An arginine projects from a helix of the target, an Immunity protein 63 domain-containing protein from Thalassospira, with glutamates and hydrophobic side chains around it. The binder is a 118-residue nanobody. Every structure here is a model, and every verdict on binding is a prediction drawn from it, not a measurement.

Target sequence: MIPEYENILSSIKPPLADVGFCLIDNSDFLAEFETTDGWKIKFEGERYYRPLIEISITPPEEDDGYSVRILMECFWEVKGGKSTPPTAVNQANFINERLRGWISKKENYEIYYKKKNEVIGG

Starting nanobody: EVQLVESGGGLVQPGGSLRLSCAASGFRIIFYLMSWVRQAPGKGLEWIGRINYDGIAYYNPSLKSLVTISRDNSKNTLYLQMNSLRAEDTATYYCAREVDIRGRLGYWGQGTTVTVSS

The two are predicted to dock like this:
């Protein structure tokens, strides 16, 4: 990553490593992580509106990633209560805490697709 | 249902100040990039600025000294503070929810009108 994003990338490595994500690629605007059982994370830095970032997660054997920000929104809509803002660190902590639970359960993705269609269709 | 409702517009004298509000419903604003834009009579849209997920705002360089964007997450409300208003600041002011980090606007409010006149 370029210097503007390298500090943000460094802040997310510990919580991701705790659940088995290893950094497998690091270019100027893209970093990629993978677990041995096939989960993938893409950390993308915006080229023009810095320091904006996007984090996506791809379950094993799927081709398309899911926006972690939207997954967090869906989680808090189901759970209720006070949510946390989707900073890079908060997204990484969400993955750390929920990868083997809420994020791994396919039934939770119906809410995601409804939310994503609303976000894109607007 | 996603809604954005702007308020706080009105008539103000040159040199005056106003705070505009944007009440959001149907979603939590902390999960989105939120923007203010304006349109003066007979003119195109002018981007004012954006507030990021972490609460840090970014501004159109030509307006940076005149405006402050903030939010209150507990009220699900976005704010635009405008100071030292001039006649050229007369416009309809809109808040908007961005589609993605590339700045495309997906949902808009109906706007609130600010008139700066002696």
């Amino acid at each position: 990553m370029i210097p503007e994003y390298e500090n943000i990338l460094s802040s997310i490595k510990p919580p991701l490593a705790d659940v088995g994500f290893c950094l497998i690629d690091n270019s100027d605007f893209l970093a990629e992580f993978e677990t041995t059982d096939g989960w993938k994370i893409k950390f993308e830095g915006e080229r023009y509106y810095r320091p904006l970032i996007e984090i996506s997660i791809t379950p094993p054997e799927e081709d398309d990633g899911y926006s972690v920000r939207i997954l967090m929104e869906c989680f808090w809509e189901v759970k209720g209560g006070k949510s946390t803002p989707p900073t890079a660190v908060n997204q990484a902590n969400f993955i750390n805490e929920r990868l083997r639970g809420w994020i791994s359960k396919k039934e939770n993705y119906e809410i995601y697709y409804k939310k994503k269609n609303e976000v894109i269709g607007g | 249902e996603v809604q954005l409702v702007e308020s706080g517009g009105g008539l103000v004298q040159p040199g005056g100040s106003l705070r505009l509000s944007c009440a959001a419903s149907g979603f939590r604003i902390i999960f989105y990039l939120m923007s203010w834009v304006r349109q003066a009579p007979g003119k195109g849209l002018e981007w004012i600025g954006r507030i990021n997920y972490d609460g840090i705002a970014y501004y159109n360089p030509s307006l940076k000294s005149l405006v402050t964007i903030s939010r209150d997450n507990s009220k699900n409300t976005l704010y635009l503070q405008m100071n030292s208003l001039r006649a050229e600041d007369t416009a309809t002011y809109y808040c908007a929810r961005e589609v993605d980090i590339r700045g495309r606007l997906g949902y808009w409010g109906q706007g609130t009108t600010v008139t700066v006149s002696s």

Numbering runs sequentially along each chain, not by an antibody scheme. That arginine, the target's Arg69, starts out hydrogen-bonded to the binder's Tyr53 and to the backbone of its Phe31.

## Position 53

Tryptophan in place of Tyr53, in CDR2, is predicted to leave affinity about the same. The indole lies against the target's Arg69 and Pro86 as the phenol does, but gives up the hydrogen bond to Arg69. The starting design remains the current lead.

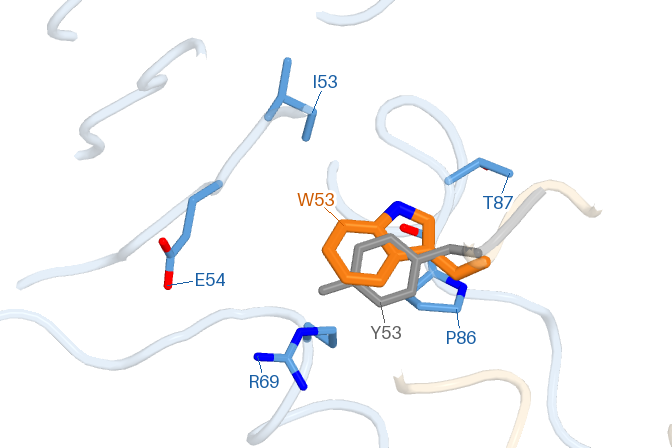
Tryptophan in place of Tyr53, with the old side chain gray, the new one orange and target residues, including Arg69 and Pro86, blue. In every panel, a dashed line is a polar contact in that particular model; some don't hold up in repeat predictions, and the text doesn't count them.

## Position 54

Glutamate in place of Asp54, in CDR2, likely disfavors complex formation. The aspartate only grazes the target's Thr87, and the mutant cannot be placed reliably, so the cost of the extra methylene is unexplained.

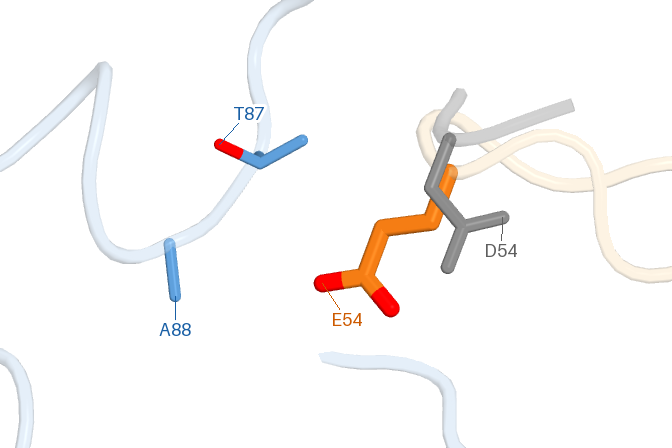
Glutamate in place of Asp54, near the target's Thr87 and Ala88.

## Positions 32, 33 and 102

With phenylalanine in place of Tyr32, isoleucine in place of Leu33 and glutamate in place of Arg102, the binding outlook is likely negative. In the current lead's CDR1, Tyr32 hydrogen-bonds to the target's Glu73 and Leu33 meets the target's Leu52. In CDR3, Arg102 forms a salt bridge with the target's Glu44. Losing the hydroxyl or reversing the charge could hurt, but there is no trustworthy pose and no edit is isolated.

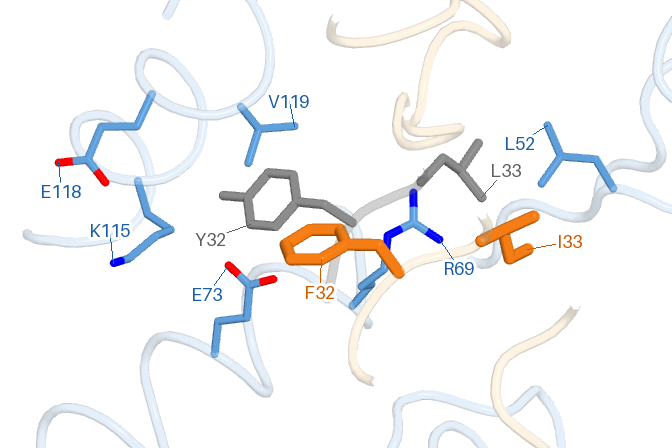
Phenylalanine in place of Tyr32 and isoleucine in place of Leu33, with the target's Leu52, Glu73 and Val119.

## Positions 50, 58 and 101

Glutamate in place of both Arg50 and Tyr58, with arginine in place of Ile101, probably makes a worse binder. The two original CDR2 residues rest on the target's Tyr49 and Pro51, while CDR3's Ile101 sits among the target's Glu46, Leu52, Ile53 and Glu54. New charges may suit these packing roles poorly, though the mutant's geometry is uncertain.

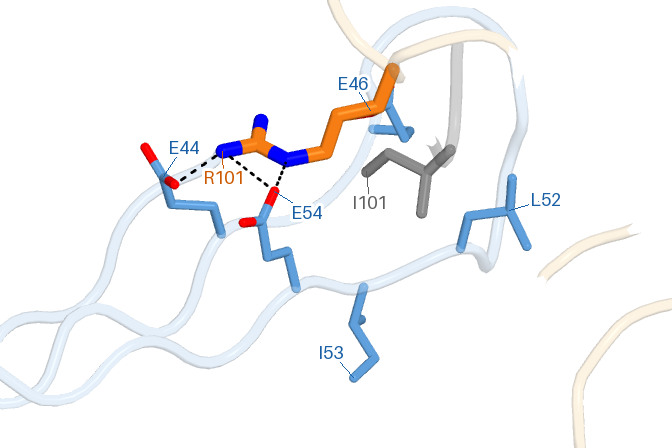
Arginine in place of Ile101, with the target's Glu46, Leu52, Ile53 and Glu54.

## Position 28

The mutant with proline in place of Arg28, in CDR1, is predicted to perform worse than the current lead. The arginine hydrogen-bonds to the target's Ser83 and Gly81 backbone. Proline cannot donate such bonds and also constrains the loop, but without a dependable pose the cause stays open.

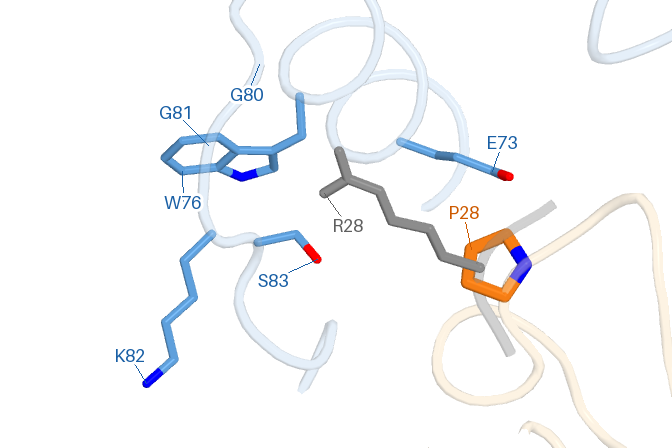
Proline in place of Arg28, near the target's Trp76, Gly81 and Ser83.

## Positions 28, 52 and 102

In silico, threonine in place of Arg28, valine in place of Asn52 and tyrosine in place of Arg102 should leave affinity much as it is. Both arginines make polar contacts, while CDR2's Asn52 only brushes the target's Leu52. Neither arginine seems indispensable, a tentative reading because this mutant has no clear binding mode. The starting design still leads.

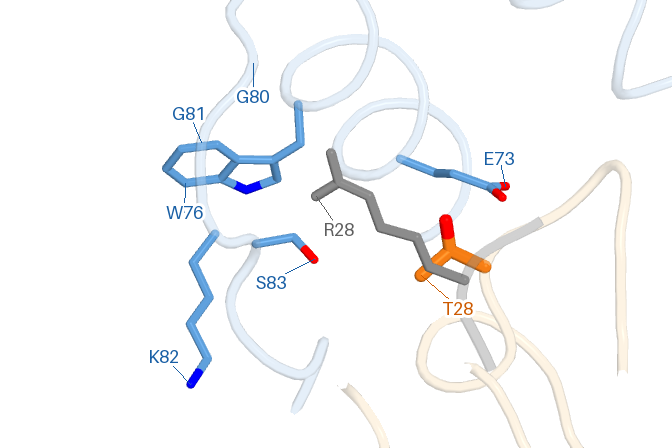
Threonine in place of Arg28, near the target's Trp76, Gly81 and Ser83.

## Position 107

Serine in place of Tyr107, at the end of CDR3, greatly improves predicted affinity. The tyrosine leans on the target's Glu118 and Gly122 and bonds to the Glu118 backbone, whereas serine scarcely reaches Gly122. Lost contacts do not explain a gain; perhaps the ring crowds the target's C-terminal end. This mutant becomes the current lead.

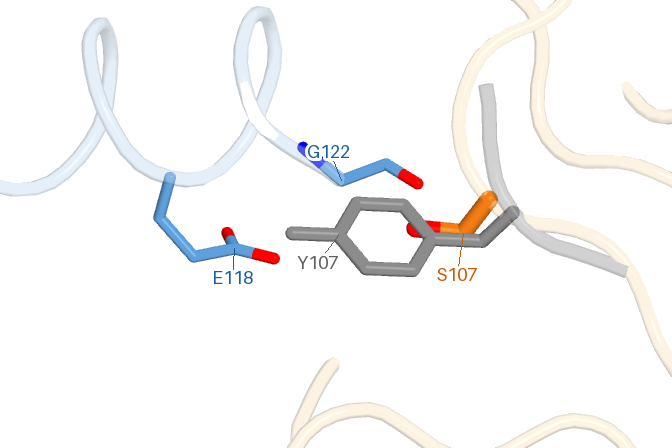
Serine in place of Tyr107, beside the target's Glu118 and Gly122.

## Position 54 revisited

Glutamate in place of Asp54, now alongside Ser107, likely disfavors complex formation strongly. The longer side chain reaches the target's Thr87 more fully, while the binder's Phe31 loses the target's Trp76 and gains packing with Arg69. These shifts hardly account for so large a penalty, and the edit is dropped.

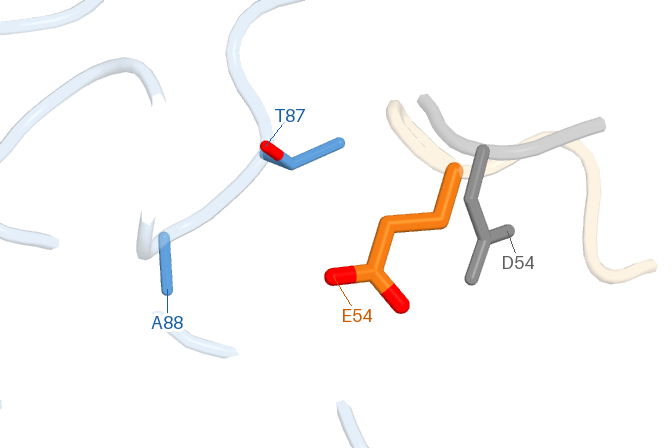
Glutamate in place of Asp54, with the target's Thr87 and Ala88.

## Positions 58, 97 and 106

For methionine in place of Tyr58, leucine in place of Arg97 and serine in place of Gly106, the predicted outlook is negative. Methionine trades the target's Pro51 for Tyr49, and serine meets the target's Ile120. Leucine, at the base of CDR3, keeps contact with the target's Val119 but forfeits the salt bridge to Glu118. CDR1's contacts also rearrange, and no single edit can be blamed.

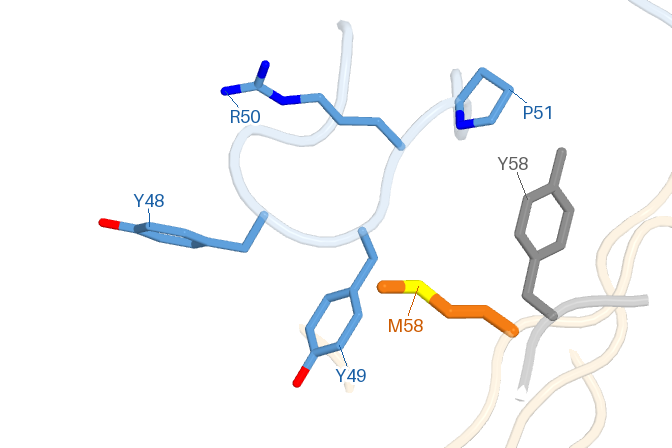
Methionine in place of Tyr58, near the target's Tyr49 and Pro51.

## Positions 53, 54 and 97

Tryptophan in place of Tyr53, glutamate in place of Asp54 and threonine in place of Arg97 probably make a far better binder. The indole spans the target's Leu52, Arg69 and Pro86 and bonds to the Pro86 backbone, while the glutamate rests on the target's Thr87. Threonine exchanges the salt bridge for a hydrogen bond to the backbone of the target's Val119, a residue that the binder's Val2 and Phe27 now touch too.

Neither CDR2 edit helps alone in earlier backgrounds, but threonine is never tried alone, so the credit belongs to the set. All three carry forward.

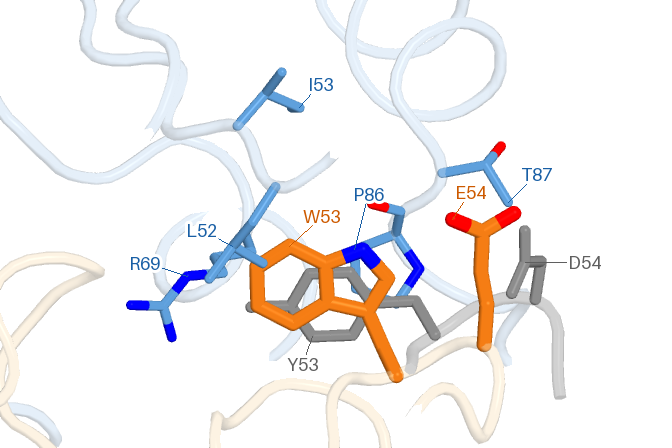
Tryptophan in place of Tyr53 and glutamate in place of Asp54, with the target's Leu52, Arg69, Pro86 and Thr87.

## Positions 27, 52 and 106

With tryptophan in place of Phe27, leucine in place of Asn52 and phenylalanine in place of Gly106, the modelled binder performs far worse than the current lead. Tryptophan still meets the target's Val119 and phenylalanine presses on Ile120, but leucine nearly loses the target's Leu52. The binder's Tyr32 also leaves Ile120, and its Trp47 and Tyr58 leave the target's Tyr49. The added bulk may shift the whole interface.

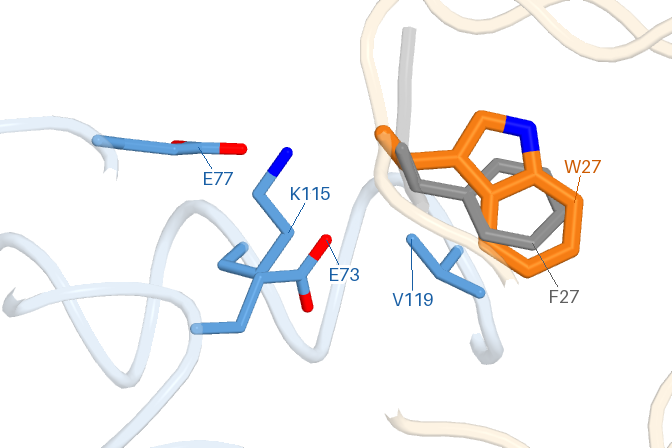
Tryptophan in place of Phe27, near the target's Lys115 and Val119.

## Position 97

By computation, alanine in place of Thr97 should not appreciably alter affinity. It loses the hydrogen bond to the target's Val119 and only skims that residue, suggesting that smallness matters more here than the hydroxyl. Threonine stays.

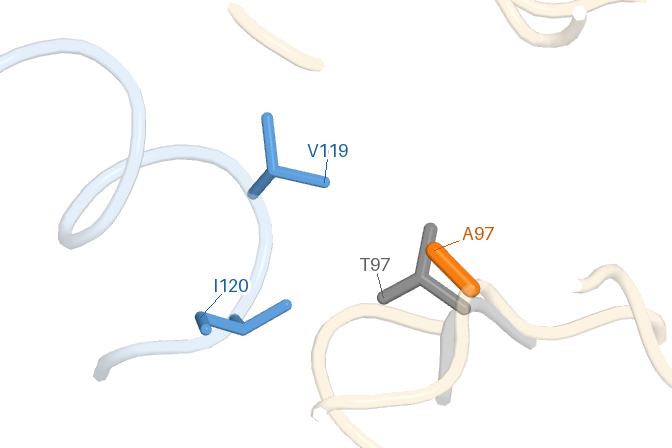
Alanine in place of Thr97, beside the target's Val119 and Ile120.

## Position 50

Histidine in place of Arg50 worsens predicted affinity. In the current lead the arginine lies against the target's Leu52, while histidine just grazes Tyr49. The binder's Trp53 also loses its bond to the target's Pro86, and Ile101 its contact with the target's Ile53. The ring may unsettle its neighbours while offering little itself.

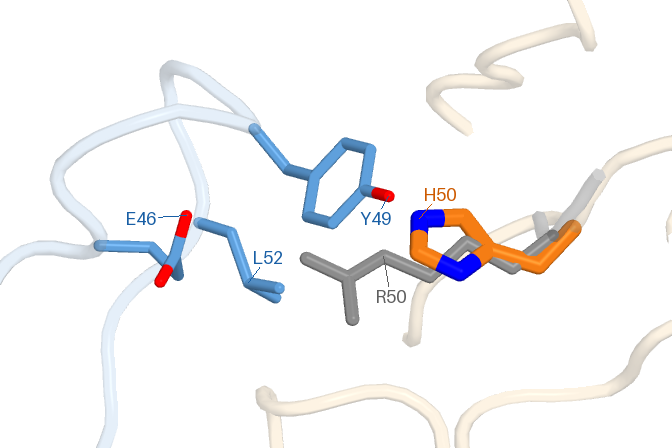
Histidine in place of Arg50, with the target's Glu46, Tyr49 and Leu52.

## Position 50 revisited

Serine in place of Arg50 likely favors complex formation. It makes no lasting contact with the target, and the Pro86 bond is again lost. This time, however, the binder's Trp53 reaches the target's Glu54, the binder's own Glu54 bonds to the target's Ala88 backbone, and its Ile30 meets Pro86. Serine may leave room for a resettling that histidine does not allow. This mutant becomes the current lead.

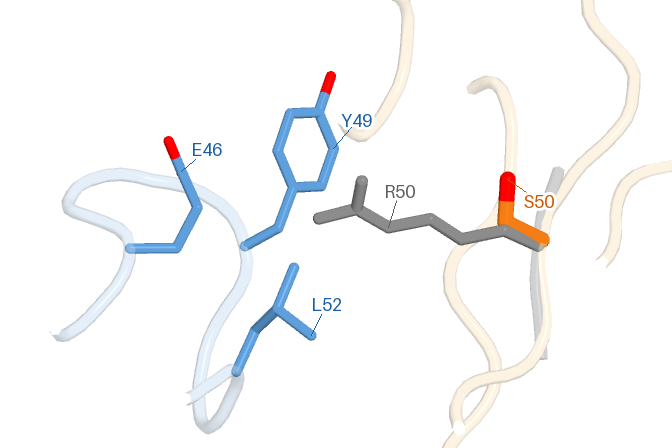
Serine in place of Arg50, with the target's Glu46, Tyr49 and Leu52.

## Position 97 revisited

For tryptophan in place of Thr97, the binding outlook is likely very negative. The indole touches the target's Val119 without the hydrogen bond, and the binder's Val2 and Phe27 both lose that valine. Since alanine tolerates losing the bond, crowding is the likelier cause.

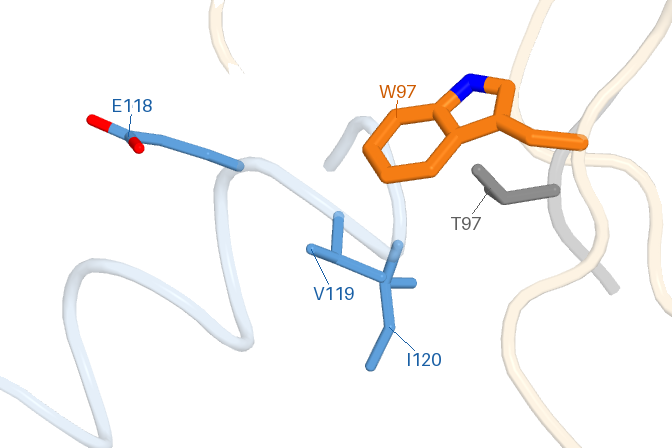
Tryptophan in place of Thr97, with the target's Glu118, Val119 and Ile120.

## Position 107 revisited

Aspartate in place of Ser107 probably gives a far worse binder. In the current lead, the serine hydroxyl bonds to the backbone of the target's Glu118 and Val119; aspartate keeps only the main-chain bond to Val119. A carboxylate cannot donate to carbonyls, and its charge is plausibly unwelcome beside Glu118.

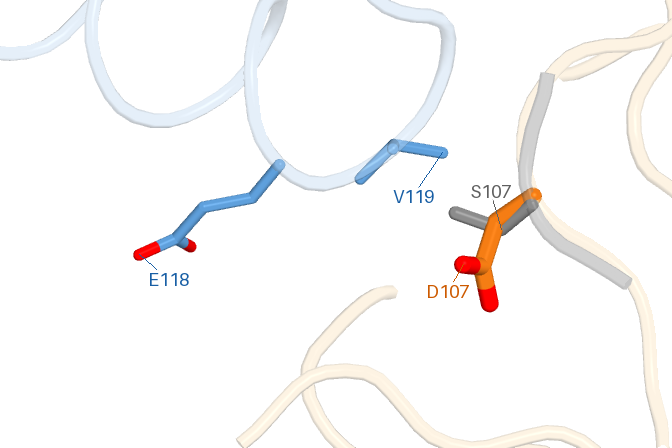
Aspartate in place of Ser107, beside the target's Glu118 and Val119.

## The final design

The best design carries Ser50, Trp53, Glu54, Thr97 and Ser107. It is predicted to bind far better than the start, with a confidently modelled interface.

Final sequence: EVQLVESGGGLVQPGGSLRLSCAASGFRIIFYLMSWVRQAPGKGLEWIGSINWEGIAYYNPSLKSLVTISRDNSKNTLYLQMNSLRAEDTATYYCATEVDIRGRLGSWGQGTTVTVSS

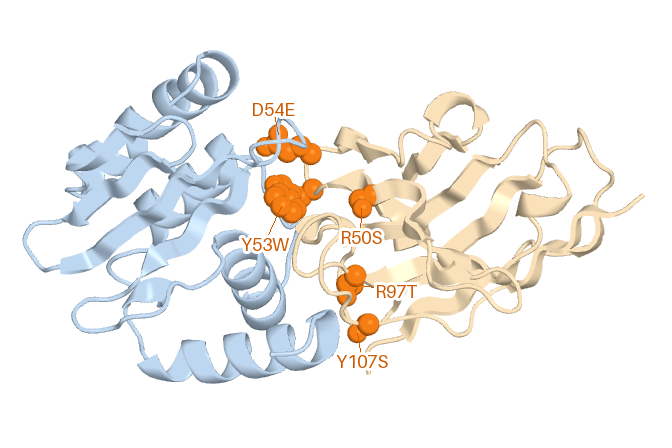
The whole final complex, with the target pale blue, the binder pale orange and side chains that differ from the start as orange spheres.

The predictions favor a binder that fits closely around the target's Val119, with Val2, Phe27 and Tyr32 supplying hydrophobic packing, a small residue at 97 and a small, neutral hydrogen-bond donor at 107. Aromatics at binder positions 31 and 53 cover the target's Arg69 and Pro86, while the Tyr32 hydroxyl pairs with the target's Glu73. The binder's Trp47, Tyr58, Ile101 and Arg102 gather on the target's Tyr49, and serine is preferred to arginine or histidine at binder position 50.

The models argue against tryptophan at 97, tyrosine or aspartate at 107, proline at 28, and bulk added at 27, 52 and 106 together. Glutamate at 54 is disfavored as a lone edit and comes through only in company with Trp53 and Thr97.